Designing a minibinder against a UBC core domain

The target was a eukaryotic protein containing a UBC core domain, the fold of ubiquitin-conjugating enzymes. Its site comprised an exposed strand near the N-terminus, the neighboring strand and loops, a helix face and the C-terminal end.

Target sequence: MLWNAVIFGPDDTPWDGGTFKLTLHFAEDYPNKPPTVRFVSRMFHPNIYADGSICLDILQNQWSPIYDAAAILTSIQSLLCDPNPNSPANSEAARLFSENKREYNRRVREIVEQSWTAD

Starting minibinder, 89 residues: QRRRRRALAQLRRDLRESAEEGRPFVVYTSSPDDEFYERIIKLVLEAMEEGDVKFVISFPGEPRRVASRRSIAAQKRFIRDWLARRRRQ

Computed backbone of the complex, before any changes:
């Protein structure tokens, strides 16, 4: 079962107004296993791979059958503004986040603009 | 606000595509801006009226399983009731 989803970038962050589309794939073993969650929108974030897959513990070894789509999406939105330095999926984004925040934020704002594809 | 207007325009396009594909759609935001969230909910209602497929909207605190089991009519009623409560506050 395949779901489309959207999350918005949090207010008062470089992500503000970003409109990021994701897919959630619920296999037959859900909720015993997490759904496969992937960004469709292009992202630039330390914990998001180039193919849109997400390095996040609740989607991996910290999954609980109690979590629902809202809990998953909440955790992903929180991850946007609070990268985990111990799970780098994009080394350039991770480097900029730690070493050149001004340039990191500039790249994030470009990603936000790209999320609005028809403008 | 330019960013919010552009975000709503993009959401409308994404909802339309999802309805044409026949796929459930989940919209989530933790934004405290009631006006923006209300506009999102209205766009979801509009999309549900354009398509024959269920949309699942996730409110903070509501389990997805409960929301996903509602009929289209029940989900529309839930959304309309939610909008009415917001206007009274």
């Amino acid at each position: 079962m395949l779901w489309n989803a959207v999350i918005f970038g949090p207010d008062d962050t470089p992500w503000d107004g970003g409109t990021f589309k994701l897919t959630l794939h619920f296999a037959e073993d859900y909720p015993n296993k997490p759904p496969t969650v992937r960004f469709v929108s292009r992202m630039f974030h330390p914990n998001i791979y180039a193919d849109g897959s997400i390095c996040l513990d609740i989607l991996q070894n910290q999954w609980s059958p109690i979590y629902d789509a809202a809990a998953i999406l909440t955790s992903i939105q929180s991850l946007l503004c609070d990268p985990n330095p111990n799970s780098p999926a994009n080394s350039e984004a991770a480097r900029l986040f730690s070493e050149n925040k001004r340039e990191y934020n500039r790249r994030v704002r470009e990603i936000v603009e790209q999320s609005w594809t028809a403008d | 606000q330019r960013r919010r207007r552009r975000a709503l325009a993009q959401l409308r396009r994404d909802l339309r595509e999802s309805a044409e594909e026949g796929r459930p759609f989940v919209v989530y935001t933790s934004s405290p801006d009631d006006e923006f969230y209300e506009r999102i909910i209205k766009l979801v209602l509009e999309a549900m009226e354009e398509g024959d497929v269920k949309f699942v909207i996730s409110f903070p605190g509501e389990p997805r399983r409960v929301a996903s089991r509602r009929s289209i009519a029940a989900q529309k009623r839930f959304i309309r009731d939610w909008l009415a409560r917001r206007r009274r506050q």

All structures and changes in binding were computed rather than measured. Each candidate carried swaps in the binder and was compared with the current lead, initially the starting design.

The first candidate was p.Arg13Gly + p.Val27Thr. Arg13, in the first helix, grazed target Ala118 and Asp119, while Val27, in the first strand, brushed target Val6 and Phe8. Here predicted binding held steady, and the lead stayed. Gly13 had no lasting contact, and Thr27 hydrogen-bonded to the backbone of target Val6. Gains and losses may have canceled.

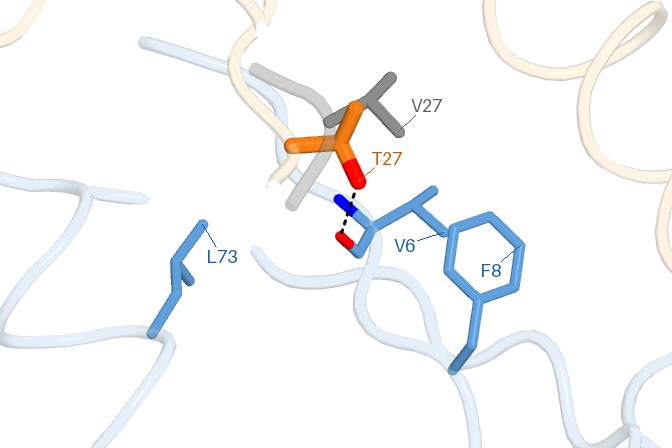
The p.Val27Thr swap near target Val6, Phe8 and Leu73, with the old side chain gray, the new one orange and target residues blue. Throughout, dashed lines are the polar contacts of just the one model drawn; the text follows the consensus of the predictions, so the two can differ.

Next came p.Pro32Arg, at a loop proline that only skimmed target Asp11. With this swap, binding would probably be greatly improved, and it became the current lead. Arg32 formed a backbone hydrogen bond to target Asp11, and binder Arg6, Gln10 and Arg13 gained hydrogen bonds to the target's C-terminal backbone. Unlike proline, arginine has a backbone NH to donate, and its charge plausibly suited this acidic loop.

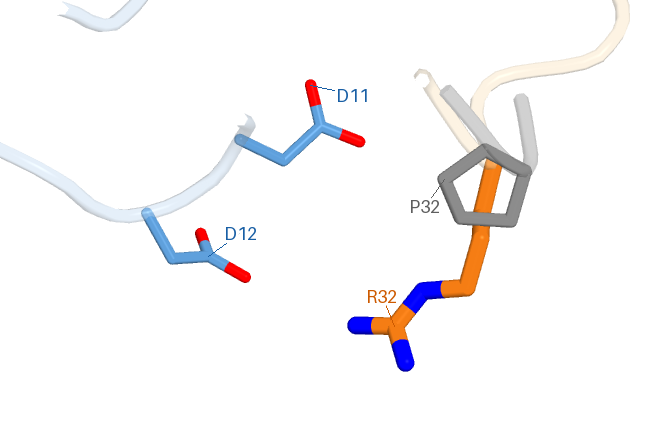
The p.Pro32Arg swap near target Asp11 and Asp12.

In p.Arg23Glu, the original loop arginine lay against target Leu2 and Asn4 and hydrogen-bonded to the latter. The swap seemed to hurt predicted binding and was dropped. Glu23 kept the hydrogen bond but lost the packing, suggesting that arginine's long side chain was useful as a surface.

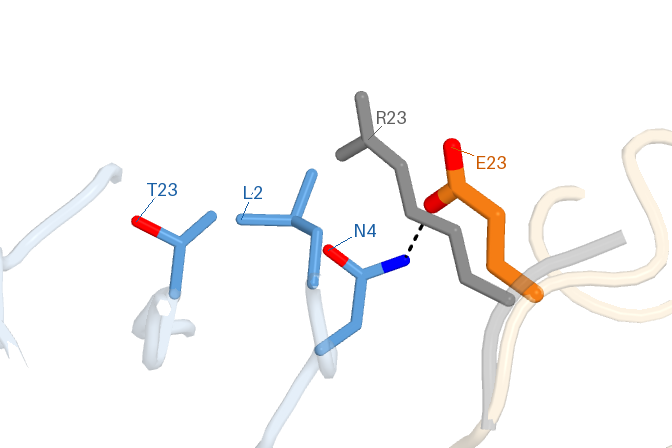
The p.Arg23Glu swap near target Leu2, Asn4 and Thr23.

The candidate p.Arg6Phe + p.Glu21Ser altered both ends of the first helix. Arg6 rested on target Trp116 and hydrogen-bonded to its backbone, while Glu21 hydrogen-bonded to target Asn4. When introduced, the pair severely impaired modelled binding and was discarded. Phe6 still met the tryptophan but could not supply the hydrogen bond, and Ser21 scarcely reached the asparagine. Either loss could have contributed.

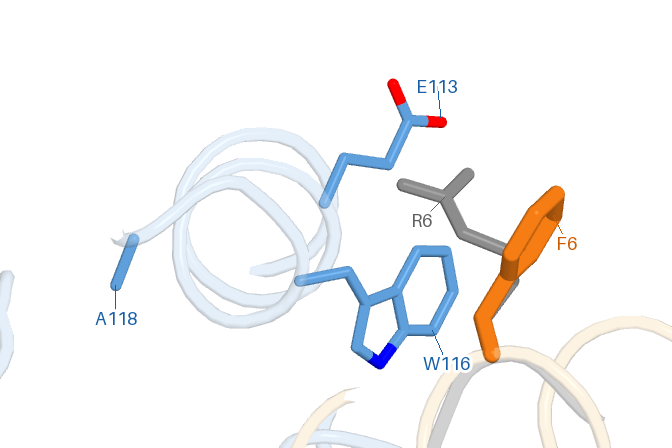
The p.Arg6Phe swap near target Glu113, Trp116 and Ala118.

Then p.Glu21Gly changed that partner of target Asn4 alone. This swap within the binding region was predicted to disfavor binding and was not kept. Gly21 made no steady contact. The lost hydrogen bond was a likely cause, although glycine can also loosen a helix.

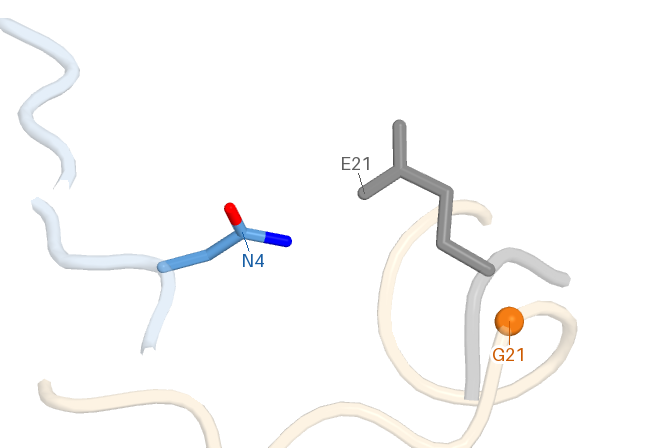
The p.Glu21Gly swap near target Asn4.

The first strand received p.Val26Asn + p.Thr29Ala. Val26 nestled against target Trp3, Ala5 and Leu73 and paired its backbone with target Asn4 and Val6; Thr29 touched target Phe8. Here the swaps lowered predicted binding, so the lead stood. Asn26 preserved the pairing but no longer met target Ala5. Ala29 and binder Val27 lost target Phe8, as did the backbone of binder Tyr28. A polar amide in a hydrophobic patch, a frayed strand end, or both could explain the decline.

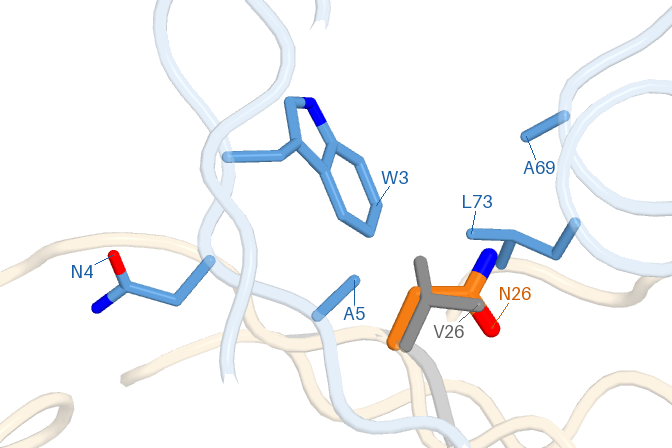
The p.Val26Asn swap near target Trp3, Asn4, Ala5, Ala69 and Leu73.

In p.Arg6Met + p.Asp14Glu, the helix gave up the arginine on target Trp116 and an aspartate lying against target Val6. With these swaps, binding would probably be little changed, and they were not adopted. Met6 retained the packing without the hydrogen bond, while the longer Glu14 added a salt bridge to target Lys21. One may have offset the other.

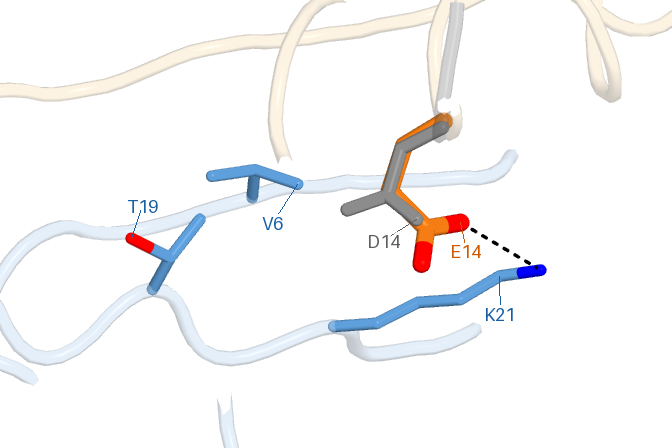
The p.Asp14Glu swap near target Val6, Thr19 and Lys21.

The swap p.Arg65Gln replaced a loop residue with no stable target contact. It seemed not to matter for predicted binding and was left behind. Gln65 also stayed clear of the target, which probably explained the indifference.

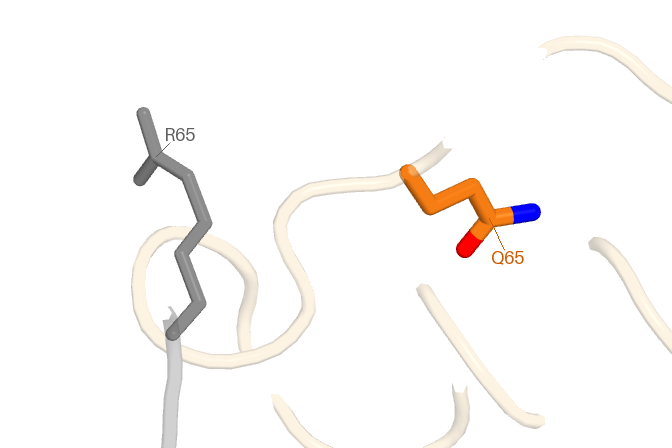
The p.Arg65Gln swap, with the old binder laid onto the new pose and no target residue close enough to draw.

Next was p.Leu11Gln + p.Tyr28Met. Helix residue Leu11 leaned on target Phe8. Strand residue Tyr28 paired with the backbone of target Val6 and Phe8 and covered target Leu73, Thr74 and Gln77. When introduced, these swaps drastically impaired predicted binding and were rejected. The complex could not be modelled reliably, so no new contacts could be read. Losing a hydrophobic helix contact and a broad aromatic ring together plausibly undermined the interface.

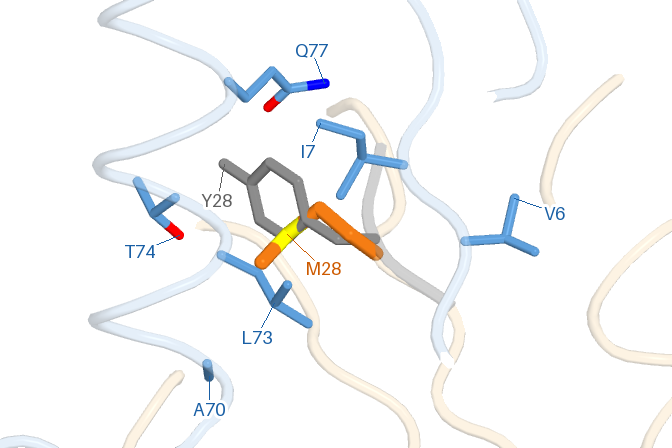
The p.Tyr28Met swap near target Val6, Ile7, Ala70, Leu73, Thr74 and Gln77.

The candidate p.Phe25Leu + p.Ser58Ile changed both strands. Phe25 lay over target Asn4 and Val6, whereas Ser58 had no regular partner. Together the swaps favored binding in the prediction and entered the current lead. Leu25 sat against target Asn4 and Ala5, and Ile58 made no steady contact at this stage. A better leucine fit or isoleucine's preference for strands might have helped, but neither was isolated.

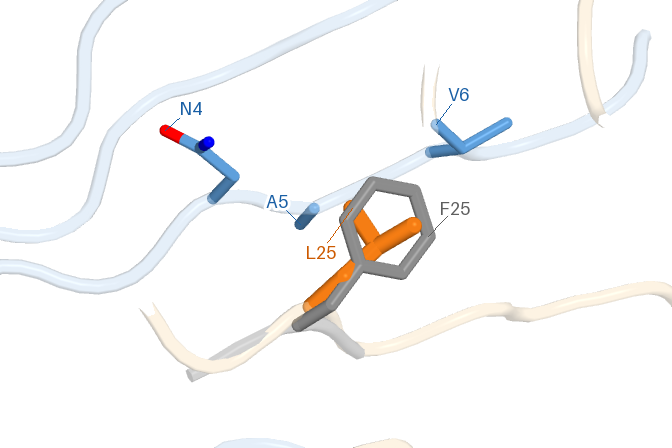
The p.Phe25Leu swap near target Asn4, Ala5 and Val6.

In p.Gln10Asn + p.Val66Asn, the helix glutamine had packed against target Thr19 and Trp116 and hydrogen-bonded to target Thr117 and Ala118; the loop valine had no lasting contact. Here predicted binding fell sharply, and the lead was retained. Asn10 kept the packing but bonded to target Thr19 and Ser115 instead, while Asn66 remained out of contact. The shorter amide probably could not reach the target's tail, though an indirect effect of Asn66 remained possible.

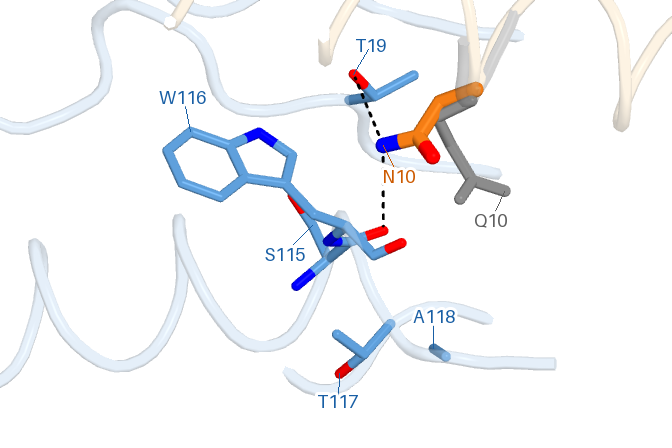
The p.Gln10Asn swap near target Thr19, Ser115, Trp116, Thr117 and Ala118.

Then came p.Arg13Pro + p.Leu25Ile, at residues touching target Ala118 and target Asn4 and Ala5, respectively. If these swaps were made, binding would probably be about the same, so the lead stayed. Pro13 lost contact, and Ile25 touched only the asparagine. Like the earlier glycine, the proline suggested that Arg13 contributed little.

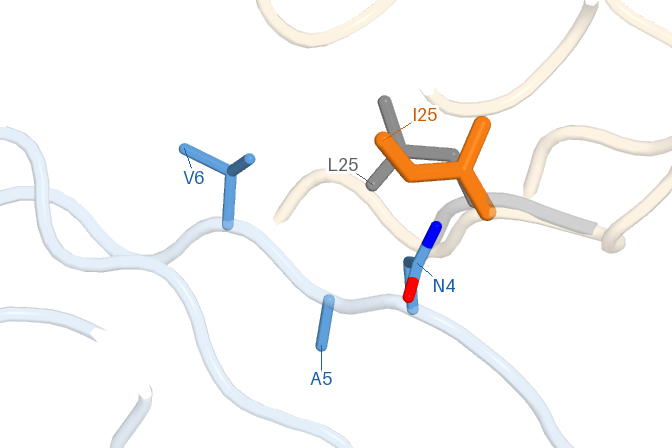
The p.Leu25Ile swap near target Asn4, Ala5 and Val6.

The loop swap p.Ser68Leu replaced a serine with no steady contact in the current lead. It appeared to make no difference to predicted binding and was not retained. Leu68 merely brushed target Ala70, presumably burying too little surface to matter.

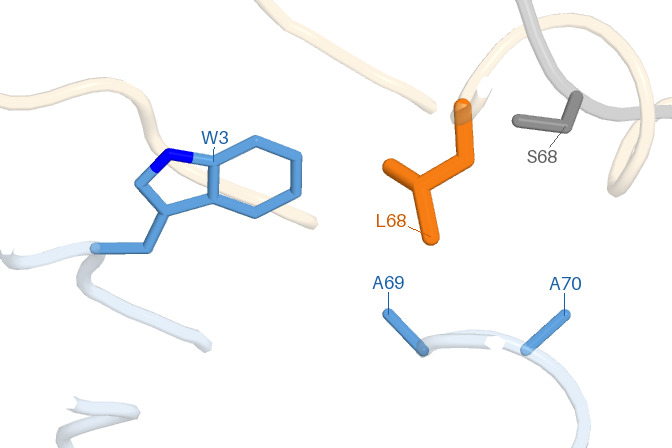
The p.Ser68Leu swap near target Trp3, Ala69 and Ala70, with the old binder laid onto the new pose.

In p.Thr29Ser + p.Ile79Thr, the strand threonine rested on target Phe8, while the isoleucine, in the third helix, had no persistent contact. When introduced, the pair improved computed binding and joined the current lead. Ser29 still met target Phe8, and Thr79 stayed off the target. The contacts did not explain the gain.

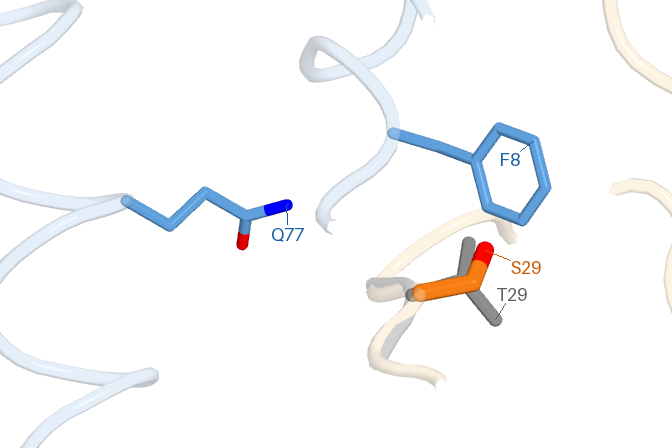
The p.Thr29Ser swap near target Phe8 and Gln77.

The candidate p.Glu17Arg + p.Ser68Leu changed a helix glutamate salt-bridged to target Lys21 and revisited the uninvolved loop serine. The combination was predicted to disfavor binding and was set aside. Arg17 only grazed target Lys21 and Asp119, and Leu68 had no steady partner. Since the leucine alone had been neutral in the previous lead, the charge reversal was the likely cause.

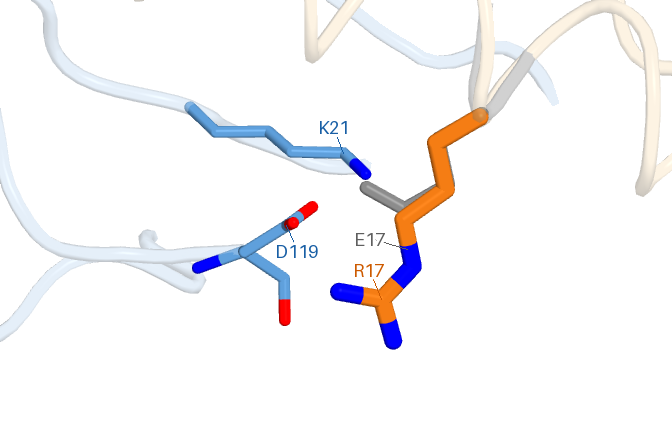
The p.Glu17Arg swap near target Lys21 and Asp119.

Next, p.Ala7Val + p.Ser31Gly altered a helix alanine tucked against target Phe8 and Gly17 and a loop serine hydrogen-bonded to target Asp11. Here modelled binding dropped steeply, and the lead stood. Val7 additionally touched target Trp116, while Gly31 lost contact. Binder Arg32 gained a salt bridge to target Asp11, but binder Arg2, Arg3 and Arg4 each lost a polar link. Valine may have crowded the helix, or the loop may have needed its hydroxyl.

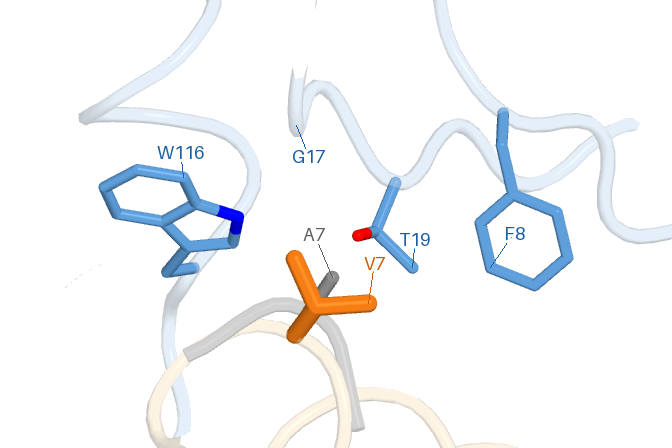
The p.Ala7Val swap near target Phe8, Gly17, Thr19 and Trp116.

The swap p.Ile40Val trimmed a second-helix residue bearing on target Phe8. With it, binding would probably be unaffected, and it was not adopted. Val40 still reached the ring, so the extra carbon was apparently dispensable.

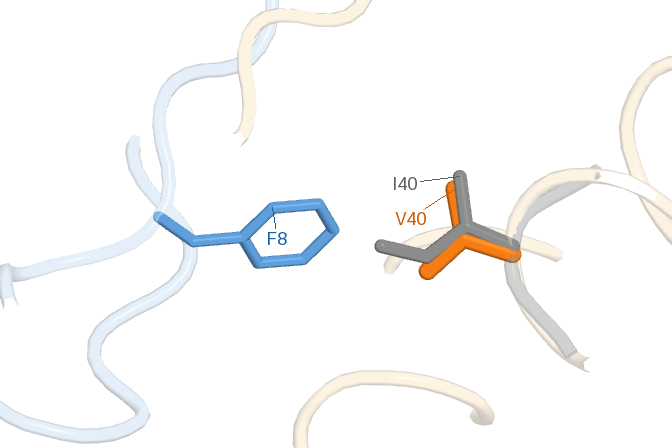
The p.Ile40Val swap near target Phe8.

In p.Ser18Asp, the original helix serine hydrogen-bonded to target Asn4. The swap seemed to hurt predicted binding and was dropped. Asp18 kept that bond, but binder Leu25 lost contact with target Val6. A charge beside binder Glu17 and Glu21 may have been unwelcome, though the contacts did not settle this.

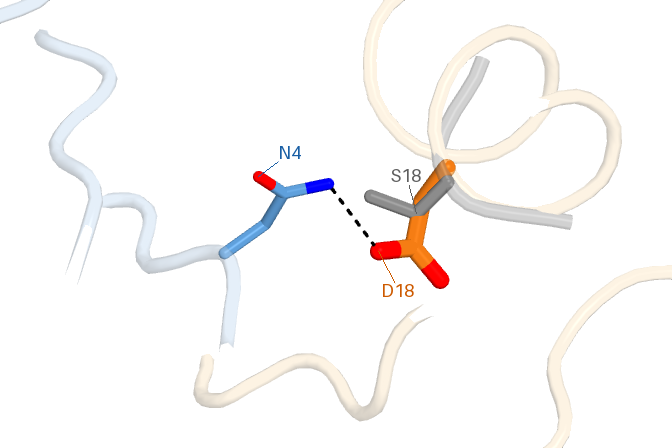
The p.Ser18Asp swap near target Asn4.

The best design overall carried p.Phe25Leu + p.Thr29Ser + p.Pro32Arg + p.Ser58Ile + p.Ile79Thr. It was predicted to bind far better than the start, with a confidently modelled interface in which Ile58 now touched target Ala70.

Final sequence: QRRRRRALAQLRRDLRESAEEGRPLVVYSSSRDDEFYERIIKLVLEAMEEGDVKFVIIFPGEPRRVASRRSIAAQKRFTRDWLARRRRQ

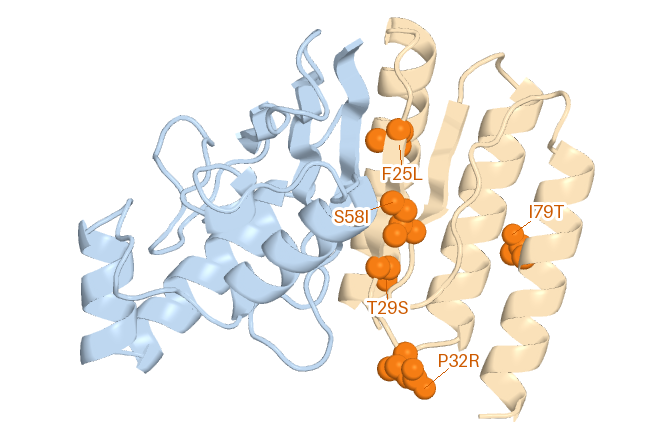
The final complex, with the target pale blue, the binder pale orange and side chains that differ from the start as orange spheres.

The predictions favored a binder strand paired with target Asn4, Val6 and Phe8, with hydrophobic Val26 and aromatic Tyr28 covering the area around target Leu73. Target Phe8 was best surrounded by small Ala7, hydrophobic Leu11 and an aliphatic residue at binder position 40. Polar contacts completed the interface: binder Gln10 reached the target's tail, acidic Glu17 met target Lys21, Ser18, Glu21 and Arg23 engaged target Asn4, and Ser31 and Arg32 held target Asp11. Several of these preferences rested on paired swaps and were therefore tentative.

The predictions argued against proline at binder position 32, acids at 18 or 23, a positive charge at 17, shorter side chains at 10 or 21, and polar replacements in the hydrophobic center. Binder positions 13, 65 and 68 appeared tolerant of the changes tried.